# Reshaping a nanobody against a Flavobterium DUF3276 family protein

The starting design is a nanobody that lies across the strands of its target, a DUF3276 family protein from Flavobacterium.

Target sequence: MPTKDLHTEKISRGSRTYFFDVKKSVNDGLYLKMSCSQKSHDGFEHFRLIVFERDILEFVAAVRKSAGEIQKLKQQPATVRKLRPK

Starting nanobody: QVQLVESGGGSVQAGGSLRLSCAASGQTSSIDVIGWFRQAPGKEREGVAALLPDHGTTYYADSVKGRFTVSLDNAKNTVYLQMNSLKPEDTALYYCAASLASSWRTSWRGGFDYWGQGTQVTVSA

In silico complex, binder last:
Amino acid sequence: MPTKDLHTEKISRGSRTYFFDVKKSVNDGLYLKMSCSQKSHDGFEHFRLIVFERDILEFVAAVRKSAGEIQKLKQQPATVRKLRPK
Amino acid sequence: QVQLVESGGGSVQAGGSLRLSCAASGQTSSIDVIGWFRQAPGKEREGVAALLPDHGTTYYADSVKGRFTVSLDNAKNTVYLQMNSLKPEDTALYYCAASLASSWRTSWRGGFDYWGQGTQVTVSA
């Protein structure tokens, strides 16, 4: 089994753990393997997504922008204005 | 291409121990999950244990938790299943299986791409 730990980040949240692994392919290309592993009633669930080096900067930018939007929505409840006819 | 070969099966009395091996060869660098499954006659195949080689994370079926331990010898590309306190109910054909990093989801219900031929474990009362 190839365990290439060039770099690993882990976020543990009870039964769910996110992994962010920087890995090298057989062609010496770098990539990020993002995964989420969790305990389930049937045993476990493991999800993963590969982000290649050439896509990394755009991927991170999209994640950062989406995280910012979440923060805005948590701080500002929606306001609805209804117009009444005269 | 990944090949998996199980070994270490045999007959043992209840309360005994056995160690199964799963030797992996071929393009093993793409393996993301190794699982152990078993199938008894007349029953559906069930998951027993799983290991994430990159992180050492393990999962166990409730029926074997505390008795079975999965481990990795990365230098030999071999995963082991140590089975202690064996019961007649553990009698089955045991398989190892591998899921590649290219699969989006893996669980005991699916997502394993390669399978070994199996090794028989028989536990007598």

Numbering is sequential along each chain and follows no antibody scheme. The binder's CDR3 loop pairs backbone to backbone with target H46 and R48. CDR1 and CDR2 bring acidic side chains to target K23, K33 and R48, all three loops meet target F44, and the framework helps cradle target M1.

Nothing here has been assayed: every structure and effect on binding is a model's prediction. Each step alters the incumbent, the best design so far.

## Step 1

Problem: Binder D54 forms salt bridges with target K23 and K33, and binder R105 with target E45. Binder S103 and T106 hydrogen-bond to target R48. What does D54Y+S103L+R105T+T106I do?

Solution: The calculation strongly disfavors it, and no reliable pose emerges. Removing charge pairs from two loops is a plausible cause.

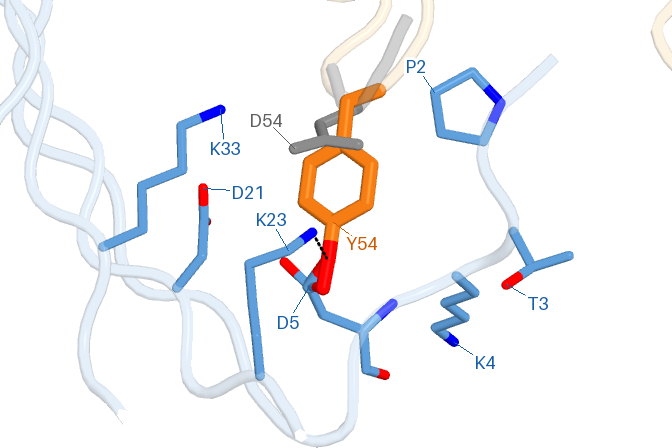
D54Y near target D21, K23 and K33, with the old side chain gray, the new one orange and target residues blue. Only one of the repeated predictions is pictured each time, with dashes for its possible hydrogen bonds; some don't hold up in repeat predictions, and the text doesn't count them.

## Step 2

Problem: Binder L52 rests on target H46, while T57 and S99 graze target F19 and R48, respectively. Binder T106 bonds to target H46 and R48. How does L52F+T57D+S99Y+T106S fare?

Solution: The predicted effect is large and negative. The new rings may crowd the interface, but there is no dependable pose to check.

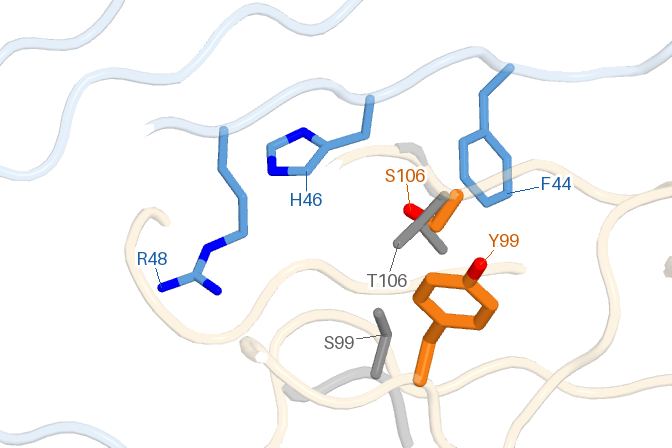
T106S and S99Y with target F44, H46 and R48.

## Step 3

Problem: Binder A50 touches target F44, and binder W104 lies against target F47. The backbones of binder S103 and W104 bond to target R48. Is A50M+S103G+W104Q favored?

Solution: It is disfavored. The backbone bonds survive and M50 still meets target F44, but Q104 loses target F47. That loss or the bulkier methionine could be responsible.

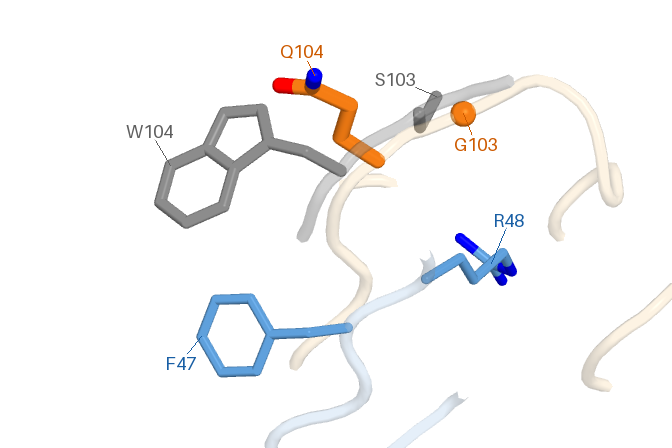
W104Q and S103G with target F47 and R48.

## Step 4

Problem: Binder A50 and L52 sit against target F44 and H46, respectively, while S99 and L100 skim target R48. What follows from A50I+L52F+S99T+L100I?

Solution: The predicted effect is negative, and the binder's placement is uncertain. Both enlargements of A50 accompany a setback, hinting at limited room there.

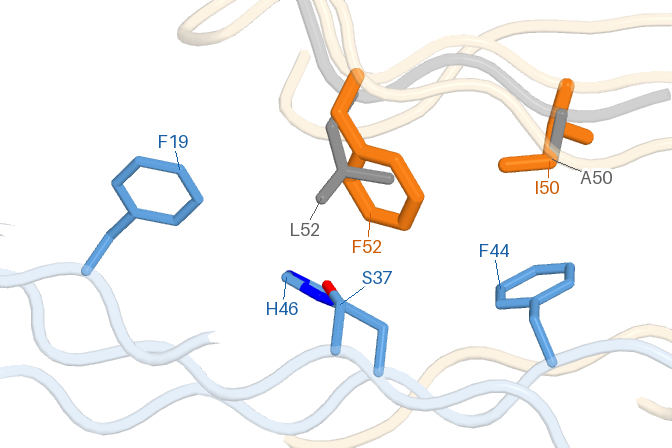
L52F and A50I with target F19, S37, F44 and H46.

## Step 5

Problem: Binder D32 forms salt bridges with target K33 and R48, and T106 bonds to target H46 and R48. Binder S29 brushes target P2, and I34 touches target M1. What about S29M+D32F+I34L+T106N?

Solution: This set is heavily disfavored and yields no trustworthy pose. A likely cost is putting phenylalanine where an acid balances two positive charges.

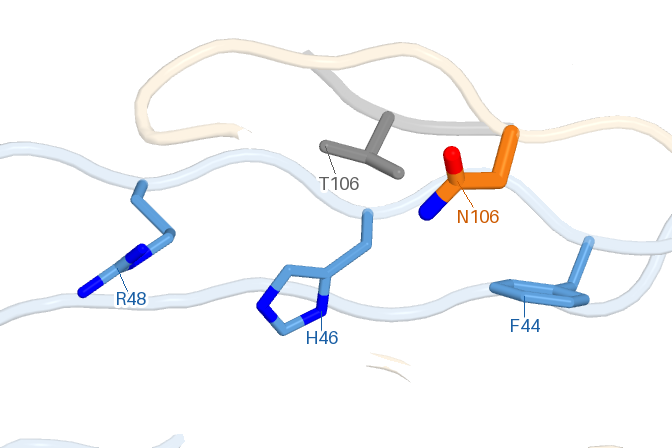
T106N with target F44, H46 and R48.

## Step 6

Problem: D32N+I34L+L52I roughly preserves size at the binder's salt bridges to target K33 and R48 and its contacts with target M1 and H46. How does it compare?

Solution: The calculation disfavors it. L34 and I52 keep their partners, and N32 hydrogen-bonds to target K33, but the salt bridges vanish. This suggests that the charge of D32 matters.

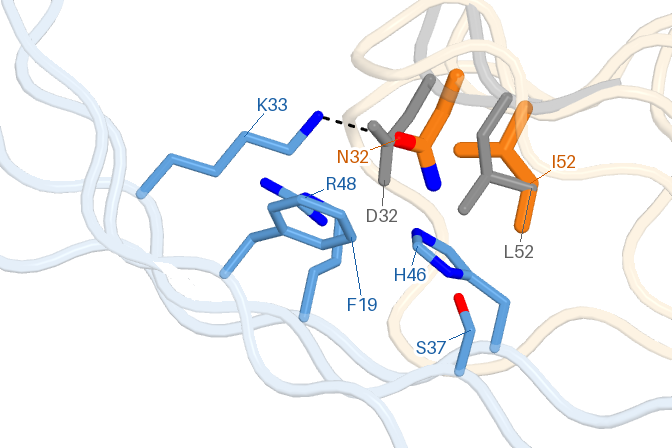
D32N and L52I with target K33, H46 and R48.

## Step 7

Problem: Binder S29 grazes target P2, and P53 touches target M1. Binder W104 covers target F47, while W108 spans target D42, G43 and F44. What does S29D+P53T+W104G+W108F do?

Solution: The predicted effect is positive, and all these changes enter the incumbent. D29 meets target T3, and T53 meets target P2. G104 keeps the backbone bond to target R48, F108 retains target G43 and F44, and binder S99 gains a hydrogen bond to R48. Neither tryptophan seems essential, although no single change can take the credit.

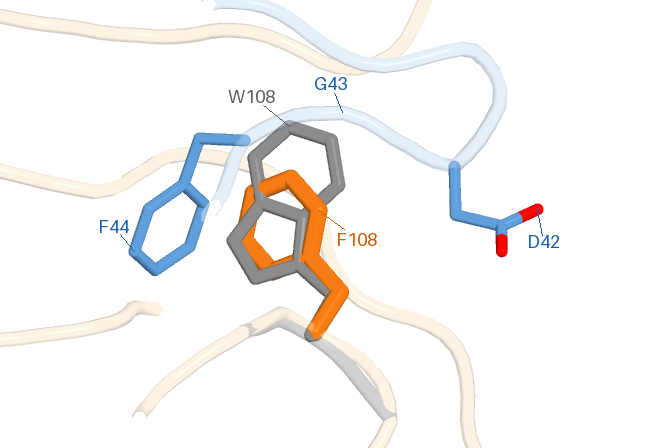
W108F with target D42, G43 and F44.

## Step 8

Problem: Binder I34 touches target M1, and S102 has no stable partner. Binder T106 touches target F44 and bonds to H46 and R48. Is I34V+S102G+T106V favored?

Solution: The predicted effect is about neutral, so the incumbent stays. V106 trades the hydrogen bond to target R48 for packing against H46 and R48. G102 bonds to R48 through its backbone, while binder D32 loses its bond to target H46. Gains and losses may cancel.

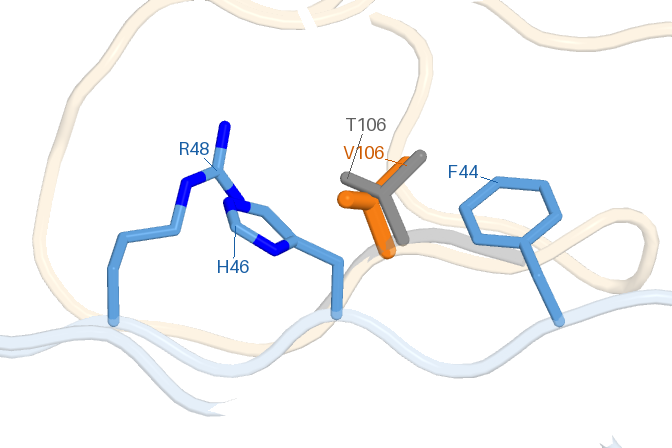
T106V with target F44, H46 and R48.

## Step 9

Problem: Binder A101 scarcely reaches target K33, R48 and I50. The S103 backbone bonds to target R48, and F108 lies on target G43 and F44. How does A101V+S103R+F108S fare?

Solution: It is disfavored by the calculation. V101 reaches target K33 and S108 gains bonds to the target backbone, but binder V33 loses target F44. The added polar bonds perhaps cannot replace an aromatic ring.

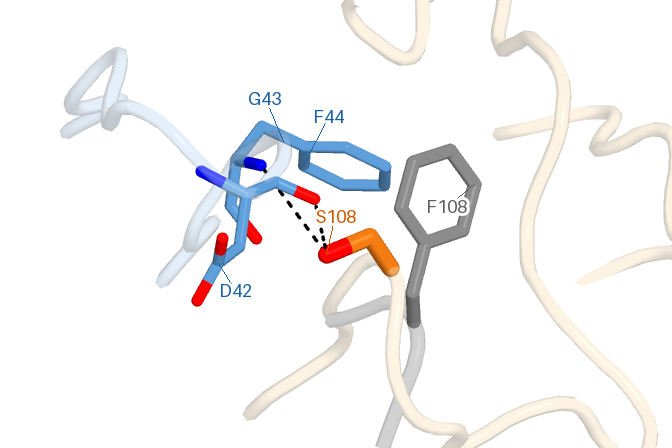
F108S with target D42, G43 and F44.

## Step 10

Problem: Binder D32 pairs with target K33 and R48, A101 skims both, and the S103 backbone bonds to R48. What follows from D32E+A101L+S103R?

Solution: The predicted effect is negative. L101 gains packing on target K33 and I50, but the longer E32 loses the salt bridge to R48. Aspartate's reach may suit this site better, though S103R, shared with step 9, is also suspect.

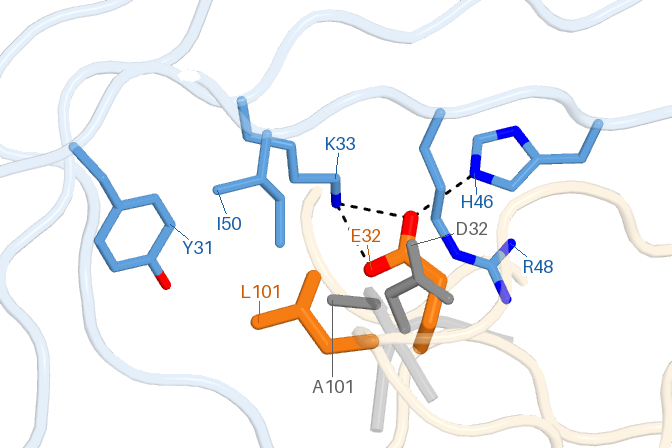
D32E and A101L with target K33, H46, R48 and I50.

## Step 11

Problem: Binder D29 touches target T3, L52 rests on target H46, and A101 lightly meets target K33. What about D29N+L52F+A101T?

Solution: The calculation strongly disfavors it. N29 makes only faint contact, and T101 reaches target K33. F52 lies against target F44 and H46, while binder V33 loses both. Every set containing L52F has been disfavored, so the ring may be displacing its neighbor.

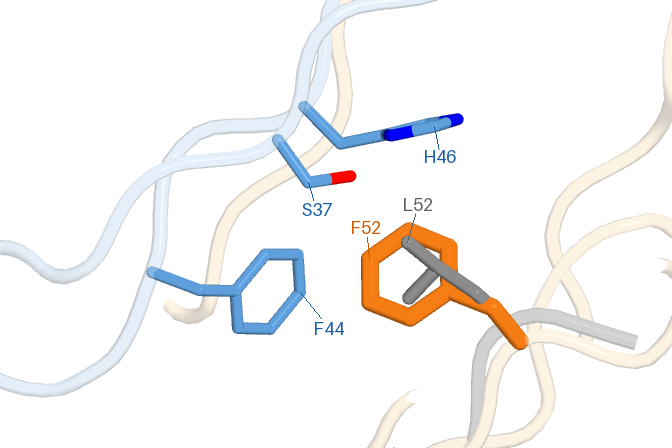
L52F with target S37, F44 and H46.

## Step 12

Problem: Binder V33 and T106 contact target F44 and H46, G104 and T106 bond to target R48, and R105 pairs with target E45. How does V33I+G104T+R105T+T106G compare?

Solution: It is disfavored. Backbone pairing persists and I33 keeps its partners, but T105 loses the salt bridge, and G106 gives up target F44 and R48. Backbone pairing probably needs side-chain support.

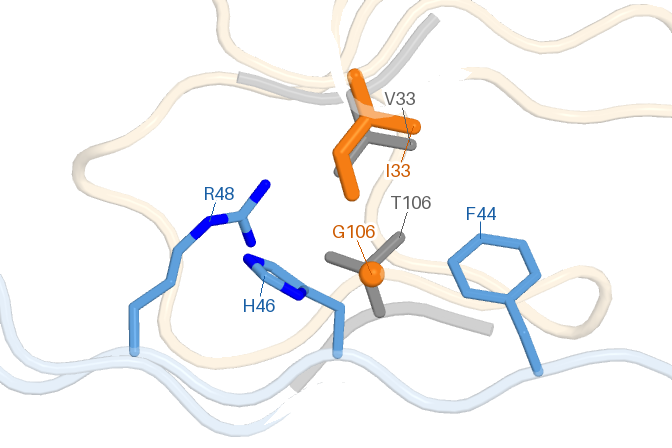
T106G and V33I with target F44, H46 and R48.

## Step 13

Problem: D29S+G104T+T106G leaves binder R105 alone. D29 touches target T3, G104 bonds to target R48, and T106 contacts target F44, H46 and R48. What is the result?

Solution: The predicted effect is again negative. S29 gains a backbone bond to target M1, while G106 keeps only its bond to target H46. With R105 intact, suspicion falls on the shared G104T and T106G.

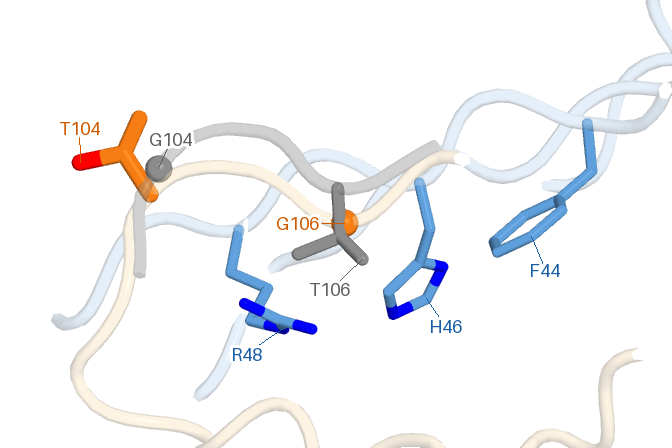
T106G and G104T with target F44, H46 and R48.

## Step 14

Problem: Binder I34 touches target M1, A101 grazes target K33, R48 and I50, and T106 contacts target F44, H46 and R48. What does I34V+A101L+T106V do?

Solution: The calculation favors it, and it becomes the incumbent. V34 keeps target M1, L101 settles against target Y31, K33 and I50, and V106 against target F44, H46 and R48. The neutral step 8 differs only in having S102G instead of A101L. Leucine therefore probably helps, covering a largely nonpolar patch that alanine hardly reaches, although step 10 shows that it cannot offset every accompanying change.

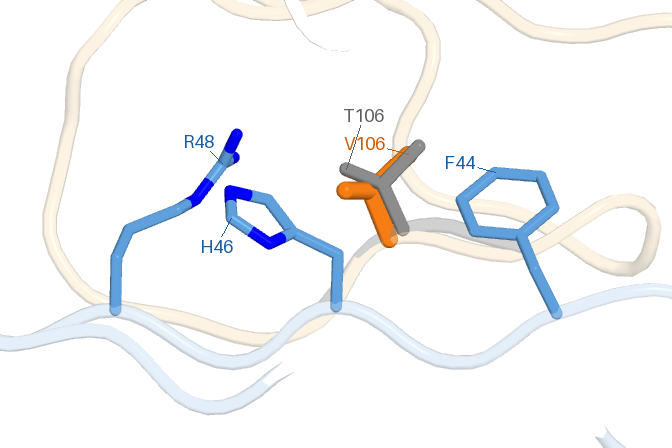
T106V with target F44, H46 and R48.

## Step 15

Problem: Binder V34 touches target M1, and Y59 spans target Q38, K39 and F44. Binder R105 pairs with target E45, and V106 covers target F44, H46 and R48. Is V34M+Y59Q+R105Y+V106S favored?

Solution: It is strongly disfavored. Q59 retains only target F44, Y105 replaces the salt bridge with a hydrogen bond, and S106 bonds to target R48 but loses valine's packing. Thinner packing and the lost charge pair likely add up.

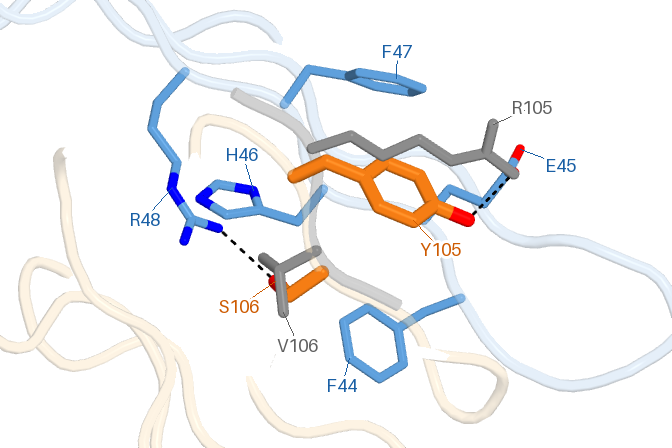
V106S and R105Y with target F44, E45, H46, F47 and R48.

## Step 16

Problem: Binder L101 covers target Y31, K33 and I50, while the S102 and G104 backbones bond to target R48. How does L101A+S102D+G104S fare?

Solution: The predicted effect is negative. S104 keeps its bond, but A101 retreats to faint contact and D102 finds no lasting partner. This fits a role for leucine without isolating it.

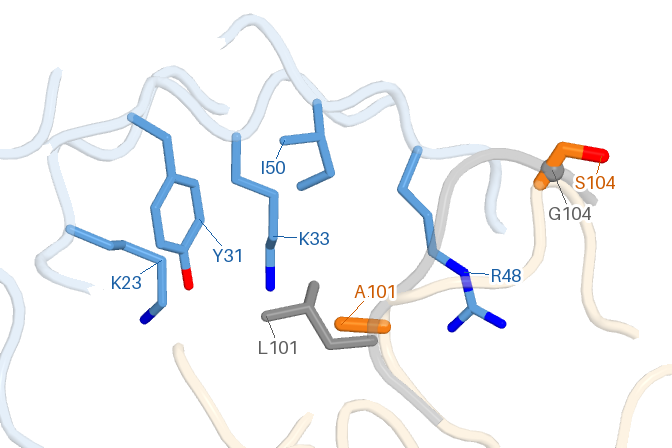
L101A and G104S with target Y31, K33, R48 and I50.

## Step 17

Problem: Binder T28 and D29 now skim target M1, L52 rests on target H46, and D54 pairs with target K23 and K33. What follows from T28I+D29W+L52K+D54T?

Solution: The predicted effect is sharply negative. I28 packs against target M1 and W29 against target V26, but T54 loses the salt bridges and K52 brings positive charge close to target K33. The electrostatic cost probably outweighs the new packing.

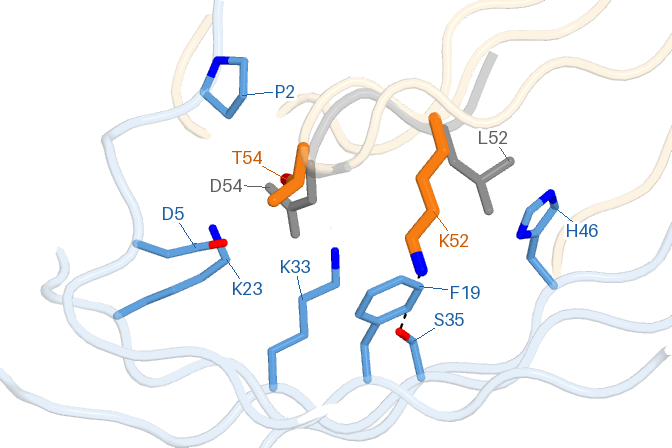
D54T and L52K with target K23, K33, S35 and H46.

## Step 18

Problem: Binder L101 covers target Y31, K33 and I50, and S103 bonds to the backbone of target I50. Binder R105 and R109 pair with target E45 and D42, respectively. What about L101P+S103Q+R105Y+R109K?

Solution: The calculation heavily disfavors it. K109 preserves its salt bridge, but Y105 does not, Q103 loses the hydrogen bond, and P101 hardly meets the target. These losses plausibly combine, and proline may also strain the loop.

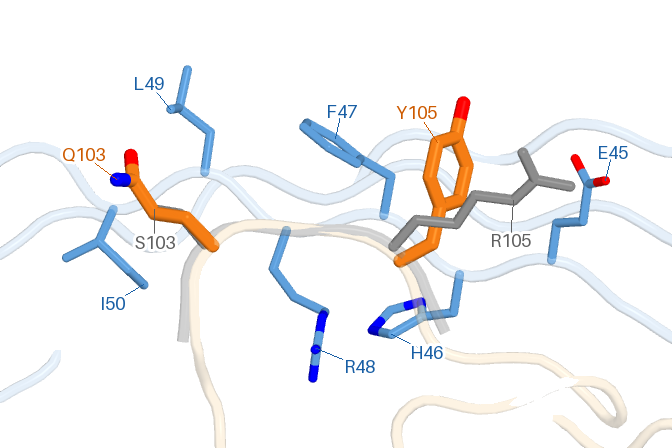
R105Y and S103Q with target E45, F47, L49 and I50.

## What this target wants

The best design comes from step 14. It carries S29D+I34V+P53T+A101L+W104G+T106V+W108F and is strongly favored over the start, with moderate confidence in its predicted interface.

Final nanobody: QVQLVESGGGSVQAGGSLRLSCAASGQTDSIDVVGWFRQAPGKEREGVAALLTDHGTTYYADSVKGRFTVSLDNAKNTVYLQMNSLKPEDTALYYCAASLLSSGRVSFRGGFDYWGQGTQVTVSA

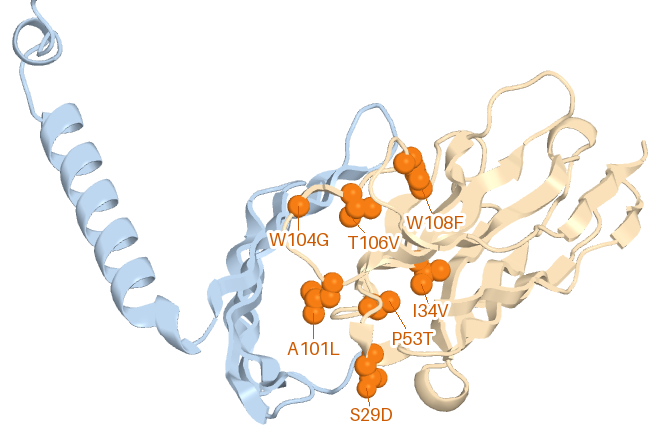
The final complex, with the target pale blue, the binder pale orange and side chains that differ from the start as orange spheres.

The predictions favor a CDR3 whose backbone pairs with target H46 and R48, supported by well-fitted nonpolar side chains: leucine at binder position 101 against target Y31, K33 and I50, valine at 106 (threonine seems tolerated), and an aromatic ring at 108 beside target F44. Glycine suffices at 104. Binder Y59 spans target Q38, K39 and F44, while CDR1 and the framework hold target M1.

They also favor complementary charges: aspartates at binder positions 32 and 54 facing the target's K23, K33 and R48, and positive side chains at 105 and 109 facing target E45 and D42.

They argue against removing the charges at binder positions 32, 54 or 105, enlarging A50, placing phenylalanine or lysine at 52, or shrinking 106 to serine or glycine. Because every step combines changes, each of these preferences remains an inference.